# Designing a minibinder for an FCD domain-containing protein

The site on this FCD domain-containing protein from Actinomycetota posed a problem of mixed chemistry. Its helices displayed leucines and other nonpolar side chains among arginines and glutamates, so a binder had to cover greasy surface while accommodating both signs of charge.

Target sequence: MVRAELEALVTGLATPRMTKASLEALAAAEEQFAELTEELLDRRRSEAERTRLTGDWVRANYRFHDVIYEAAAVPLVERIAKSARRTFLSRWSPGGPEIDDLYRQNVYQHRAIRDAIAASSVEGARALAHEHVLHSGRLLEVILEHRSAA

Starting binder, 87 residues with three helices: MIDLDDLNFDDIDNDEDFEELRELMKEDLYKVFSSSKFPDDSDSTYDRLMYLLDAYIDSLKKVIKRLKDDDDDDDDAEEELIKLIFF

A model of the two together, with the target as the first chain:
Amino acid sequence: MVRAELEALVTGLATPRMTKASLEALAAAEEQFAELTEELLDRRRSEAERTRLTGDWVRANYRFHDVIYEAAAVPLVERIAKSARRTFLSRWSPGGPEIDDLYRQNVYQHRAIRDAIAASSVEGARALAHEHVLHSGRLLEVILEHRSAA
Amino acid sequence: MIDLDDLNFDDIDNDEDFEELRELMKEDLYKVFSSSKFPDDSDSTYDRLMYLLDAYIDSLKKVIKRLKDDDDDDDDAEEELIKLIFF
């Protein structure tokens, strides 16, 4: 998928250009995304609260990737991605517990990308970003199927 | 007419709009590579990124045209659009 190749290249470009501040922001964004993911999966919360959390969760995903885009210095690609993300914020439904592992794997992939970038592993970061885009597409397919059933 | 700070794909609906978006993306990339020094083979990286941007715009155009030509039953095209734009 061409988008996976583009994301991989951009992540590779970002890796040698990360500053200490950029790496700290990436780590903080990963931590926030992981926390929001576990909150989103907590079924003790009301439907209204989980809907609000979905918005925060999507924005936390964007913050993680935006650190990478800013370091790569390709701001137009970043703007296009951000605009498209706003279009679909209201369509995200977290689904049932049978897909919790897909959400948690998404968190593990952010961690793996962060760690590859922090280790200055350009080819590792590219490969992990490529696979992360493919996984995000898989998660979206499942989420869209549950939206239709609802 | 494309506003890069507030893109809405519902407003991008003809070949001229897609070519405007492509040219804006390429201009932005050119400015970055012209004003920056890269430690690696920056010409090869620039060419690859330009190729991928072209391919990305062509993919968007194909899917959006399917959505406008097909009736409301093309769930595959809607799914493909969402996968192209959600990172």

All structures and binding effects described here were predicted by computation, and none was measured. Each variant was made from the best design so far, called the reference.

## 1. Phe38 to Ile

The binder bearing Phe38 to Ile was predicted to engage the target about as tightly as the reference. In this binder loop, phenylalanine had no stable partner, and isoleucine only grazed the target's Leu13 and Arg17. The starting design remained the reference.

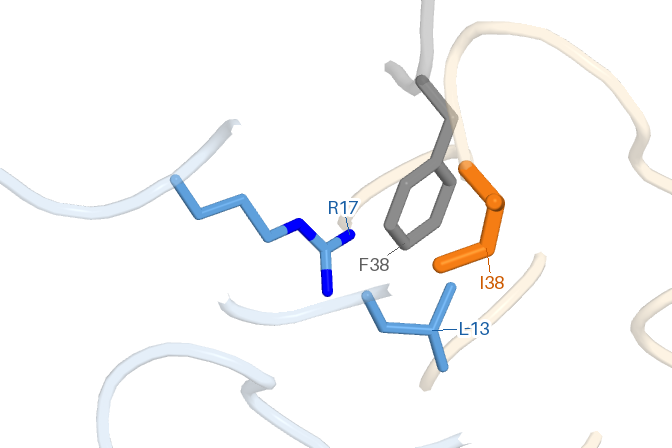
Phe38 to Ile, with the old side chain gray, the new one orange, and target Leu13 and Arg17 blue. Each close-up shows one of several predicted models, with close polar atoms joined by dashes; the text goes by what most predictions agree on, which may be fewer bonds.

## 2. Arg48 to Glu

The Arg48 to Glu variant gained predicted affinity and became the reference. On binder helix 2, arginine had formed a salt bridge with target Glu5. Glutamate paired with target Arg126 instead and still lay against target Leu9. Either charge could find a partner here, but the negative one apparently suited the surroundings better.

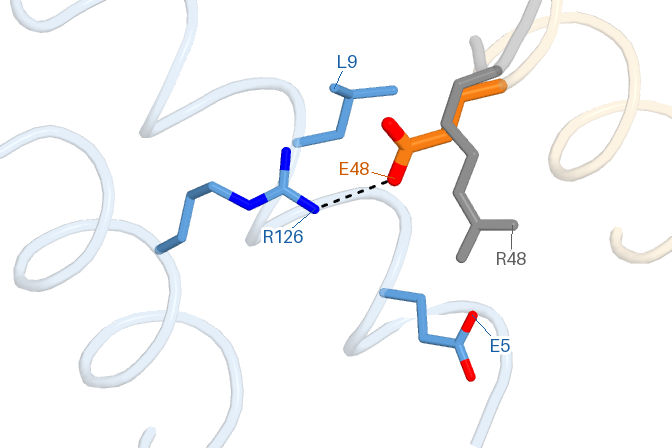
Arg48 to Glu, with target Glu5, Leu9 and Arg126.

## 3. Phe9 to Arg

The takeaway for Phe9 to Arg was that modelled binding deteriorated, so it was dropped. Phenylalanine had brushed target Ser83, whereas arginine found no lasting contact. Binder Asp5 and Asp6 lost their salt bridges to target Arg79 and Arg86, suggesting that a positive charge unsettled this acidic N-terminal loop.

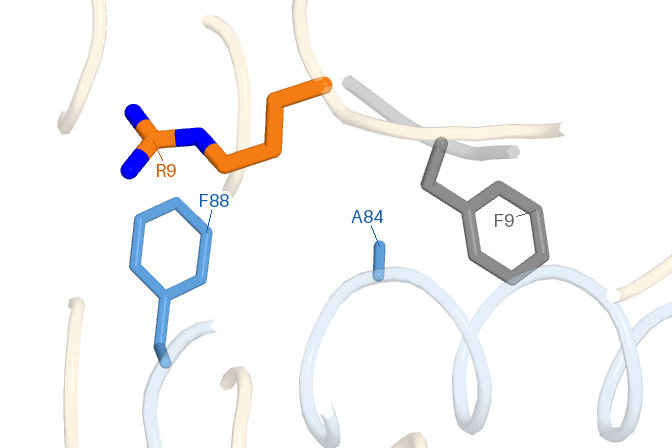
Phe9 to Arg, with the old binder laid onto the new pose beside target Ala84 and Phe88.

## 4. Asp6 to Glu, Ile82 to Leu and Phe87 to Tyr

Together, Asp6 to Glu, Ile82 to Leu and Phe87 to Tyr appeared detrimental to predicted binding, and none was kept. Binder position 6 lost its salt bridge to target Arg86, while position 82 still touched target Leu140 and Leu144. The terminal tyrosine exchanged target Ser136 for His132 and added a backbone hydrogen bond to target Asn61. No single replacement could be blamed.

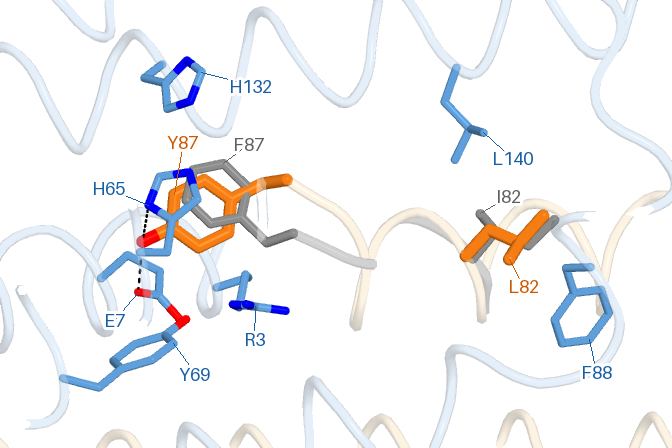
Phe87 to Tyr and Ile82 to Leu, with target residues including Glu7, His65, His132 and Leu140.

## 5. Leu84 to Glu

The computed outcome of Leu84 to Glu was a loss of binding, and leucine stayed. Both residues on binder helix 3 made a backbone hydrogen bond to target Arg3, and glutamate also touched target Met1. Binder Leu49 parted from target Val74, but the local contacts did not explain the loss.

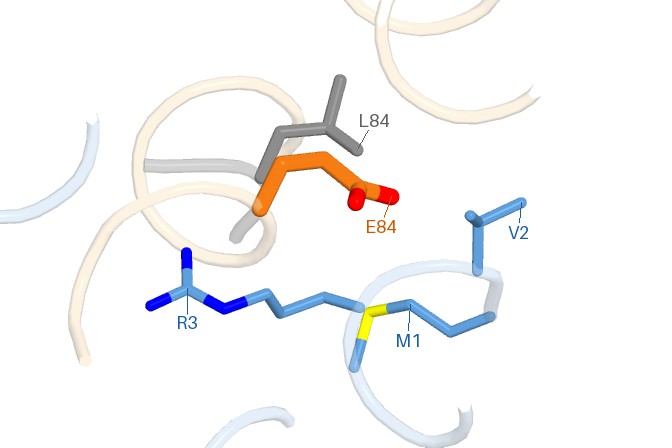
Leu84 to Glu, with target Met1, Val2 and Arg3.

## 6. Leu7 to Tyr

With Leu7 to Tyr, the binder was expected to hold the target less tightly than the reference, which stood. Tyrosine preserved the backbone hydrogen bond to target Arg86 and added contact with target Ser83. However, binder Asp6 and Asp28 lost their salt bridges, perhaps because the larger ring shifted the loop.

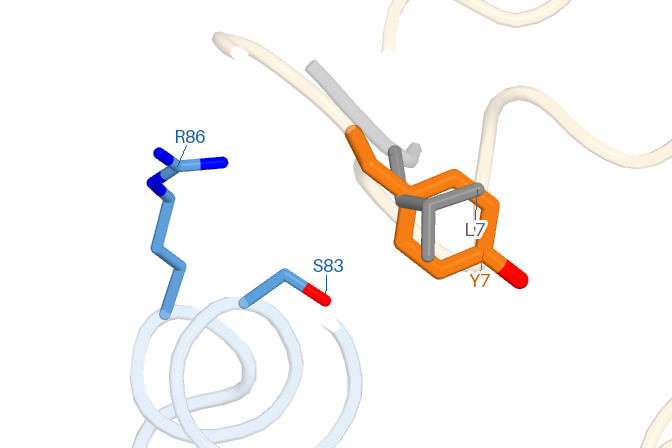
Leu7 to Tyr, with target Ser83 and Arg86.

## 7. Ile82 to Met

The Ile82 to Met variant roughly kept its predicted affinity and was not adopted. On binder helix 3, methionine retained target Leu144 but traded Leu140 for Phe88 and Arg91. This largely nonpolar patch seemed to accept either hydrophobic shape.

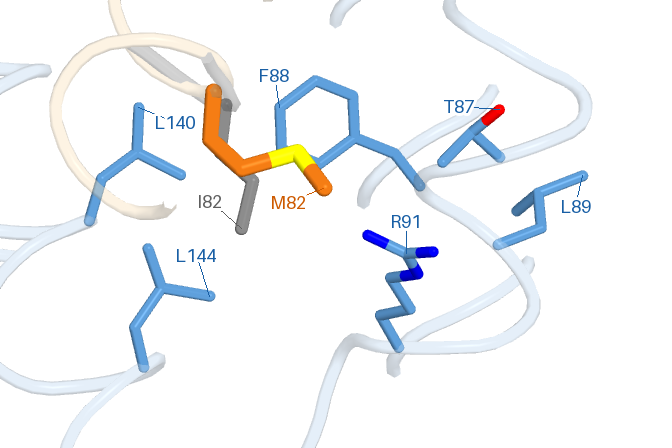
Ile82 to Met, with target residues including Phe88, Arg91, Leu140 and Leu144.

## 8. Leu4 to Glu

For Leu4 to Glu, computed binding deteriorated, and the reference was unchanged. Leucine in the binder's N-terminal loop had rested against target Leu76. Glutamate instead made a backbone hydrogen bond to target Arg79, which lost its salt bridges with binder Asp5 and Asp28. Another charge was apparently a poor substitute for nonpolar contact.

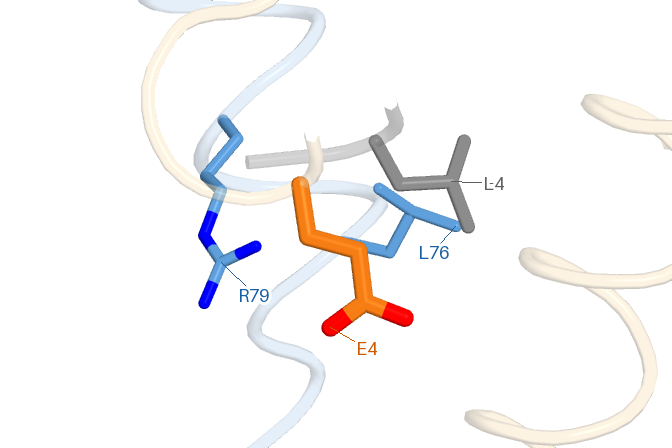
Leu4 to Glu, with target Leu76 and Arg79.

## 9. Asp28 to Phe

Asp28 to Phe appeared harmful to modelled binding and was discarded. Aspartate on binder helix 1 had paired with target Arg79, a salt bridge that phenylalanine cannot make. The new residue could not be placed reliably, so its contacts remained uncertain.

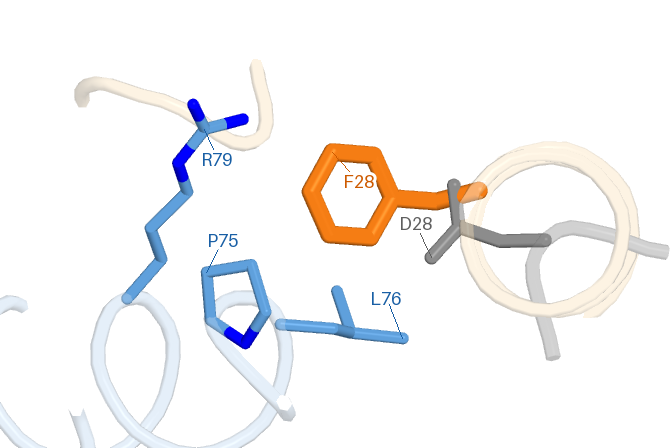
Asp28 to Phe, with target Pro75, Leu76 and Arg79.

## 10. Glu79 to Val

The outcome of Glu79 to Val was a predicted gain in binding, and this variant became the reference. Glutamate on binder helix 3 had lain against target Glu141 and Leu144, bringing two negative charges together. Valine kept both contacts without the charge. Reduced repulsion was the likely benefit, although binder Glu80 now sat near target Glu141.

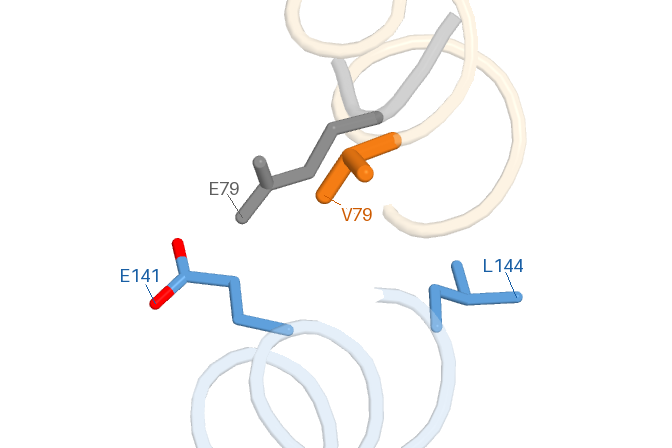
Glu79 to Val, with target Glu141 and Leu144.

## 11. Asp6 to Tyr

The binder bearing Asp6 to Tyr was modelled as engaging less tightly than the reference and was set aside. The loop aspartate had formed a salt bridge with target Arg86, which tyrosine merely skimmed. Losing that charge pair plausibly accounted for the decline.

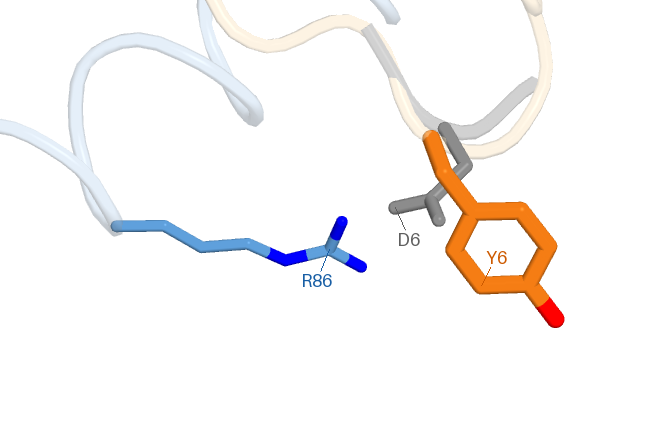
Asp6 to Tyr, with target Arg86.

## 12. Leu49 to Ile

The Leu49 to Ile variant lost predicted affinity and was not kept. From binder helix 2, leucine had reached target Leu9 and Val74, whereas isoleucine reached only Leu9. Since these side chains are isomers, the position of the branch probably mattered.

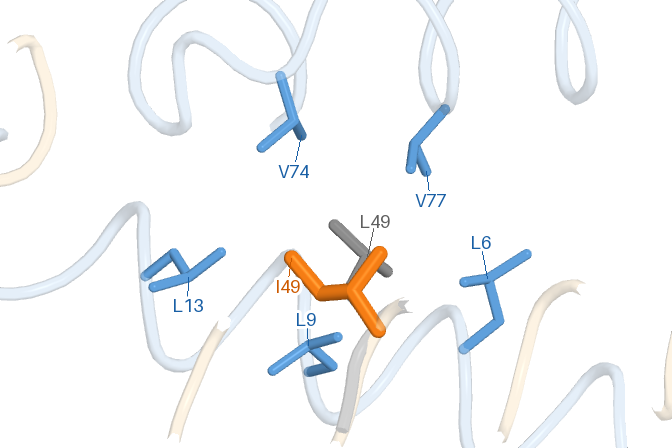
Leu49 to Ile, with target Leu6, Leu9, Leu13, Val74 and Val77.

## 13. Leu60 to Ser

The takeaway for Leu60 to Ser was that computed binding deteriorated sharply, so leucine stayed. Neither residue on binder helix 2 touched the target consistently, yet binder Leu49 and Leu52 lost contact with target Val74 and Leu9, respectively. Leu60 may have supported the binder's own fold, positioning those residues indirectly.

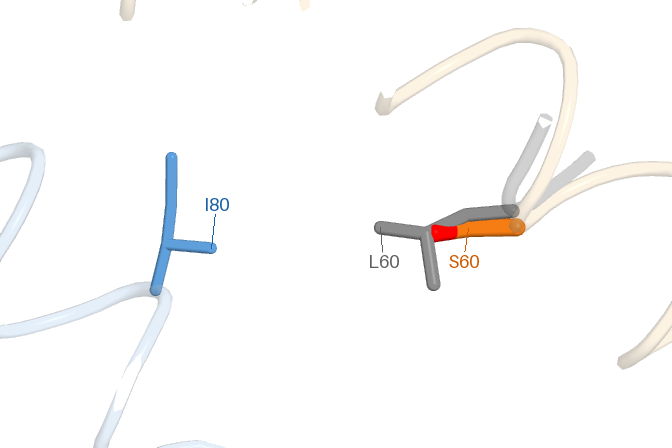
Leu60 to Ser, with target Ile80.

## 14. Leu4 to Gln

Leu4 to Gln appeared severely detrimental to predicted binding and was rejected. Like glutamate, glutamine gave up target Leu76 for a backbone hydrogen bond to target Arg79. Binder Phe38 and Leu49 also left target Val74. Because glutamine is neutral, the shared problem was probably the missing hydrophobic side chain.

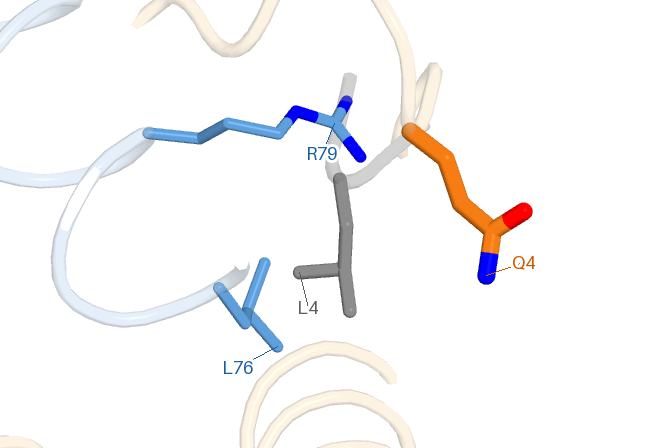
Leu4 to Gln, with target Leu76 and Arg79.

## 15. Ala55 to Tyr, Tyr56 to Phe and Leu60 to Arg

Ala55 to Tyr, Tyr56 to Phe and Leu60 to Arg, all on binder helix 2, produced a large predicted loss of binding. Position 55 still touched target Val2, but position 56 lost target Val2, Arg3 and Leu6, retaining only Ile80. Binder Arg60 had no stable target partner. Removing Leu60 may again have disturbed the fold, though the effects could not be separated. None was carried forward.

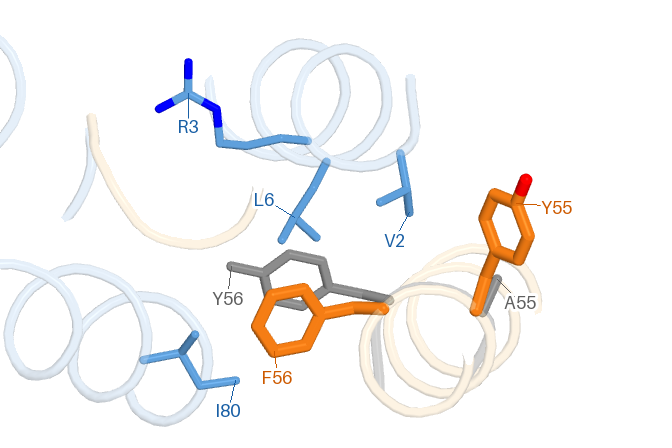
Tyr56 to Phe and Ala55 to Tyr, with target Val2, Arg3, Leu6 and Ile80.

## 16. Val32 to Glu, Phe38 to Gln and Leu81 to Tyr

The binder bearing Val32 to Glu, Phe38 to Gln and Leu81 to Tyr was predicted to engage more tightly than the reference, and replaced it. On binder helix 1, valine had scarcely reached target Ala73, whereas glutamate lay against target Pro75 and Leu76 and hydrogen-bonded to the latter's backbone. Binder position 38 traded packing against target Arg17, Ala73 and Val74 for a hydrogen bond to the Ala73 backbone. Binder Tyr81 met target Arg91, where leucine had lacked a partner.

The binder's N-terminal loop also gained hydrogen bonds to target Arg86 and Thr87. Credit belonged to the three replacements as a set.

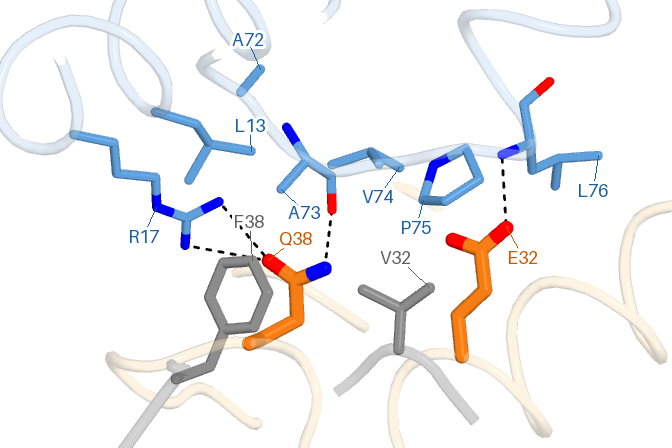
Phe38 to Gln and Val32 to Glu, with target residues including Arg17, Ala73, Val74, Pro75 and Leu76.

## 17. Asp5 to Glu

The Asp5 to Glu variant lost modelled affinity and was dropped. The salt bridge to target Arg79 survived, but the backbone hydrogen bond to target Arg86 disappeared, as did the bonds from binder Asn8 and Phe9 to target Thr87. One extra methylene seemingly displaced the loop, and new salt bridges elsewhere did not compensate.

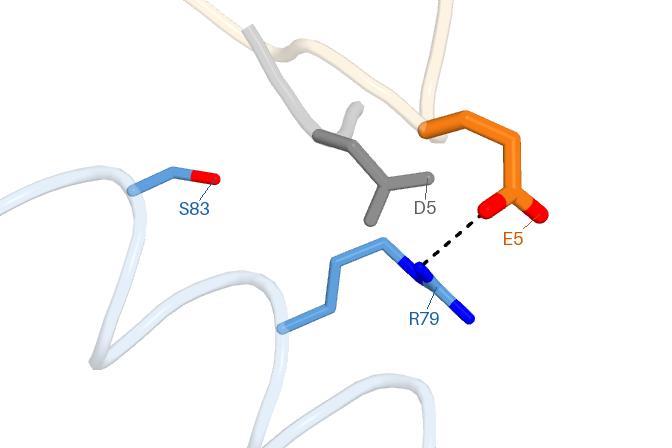
Asp5 to Glu, with target Arg79 and Ser83.

## 18. Gln38 to Tyr

With Gln38 to Tyr, predicted binding deteriorated, and glutamine stayed. Tyrosine leaned on target Arg17 but gave up the hydrogen bond to the backbone of target Ala73, while binder Leu4 and Asp5 lost backbone hydrogen bonds. In this reference, the amide apparently served better than the ring.

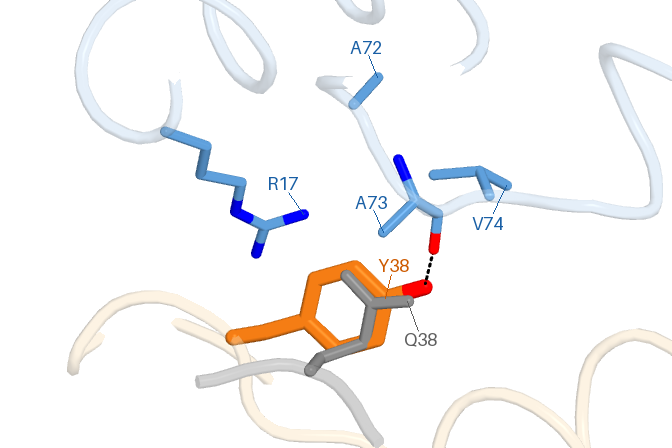
Gln38 to Tyr, with target Arg17, Ala72, Ala73 and Val74.

## The resulting design and the target's preferences

Variant 16 was the best design, with far better predicted binding than the start. It carried Val32 to Glu, Phe38 to Gln, Arg48 to Glu, Glu79 to Val and Leu81 to Tyr.

Final binder: MIDLDDLNFDDIDNDEDFEELRELMKEDLYKEFSSSKQPDDSDSTYDELMYLLDAYIDSLKKVIKRLKDDDDDDDDAEVEYIKLIFF

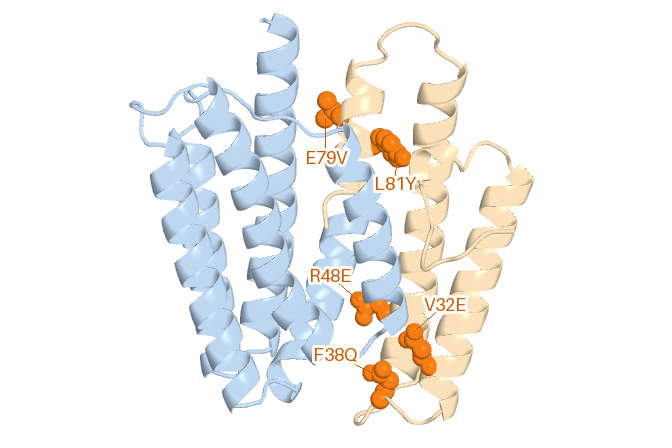
The final complex, with the target pale blue, the binder pale orange, and side chains that differ from the start as orange spheres.

The predictions favored a broad hydrophobic interface. Binder Leu49, Leu52 and Leu53 covered the patch around target Leu6 and Leu9, and binder Met25 and Leu29 met target Leu76. Binder Ile82, Ile85 and Phe86 surrounded target Phe88, with methionine tolerated at position 82. Leucine was preferred at binder positions 4, 49, 60 and 84, even though Leu60 made no lasting target contact.

Around this surface, the predictions favored binder Asp5 and Asp28 beside target Arg79, binder Glu48 beside target Arg126, and uncharged Val79 on the binder beside target Glu141. Binder Glu32, Gln38 and Tyr81 were favored together, the first two hydrogen-bonding to the target's backbone. The changes to avoid were making those leucines polar, altering the branching at binder position 49, lengthening Asp5, placing arginine at position 9, and introducing aromatic rings at positions 6, 7 or 28.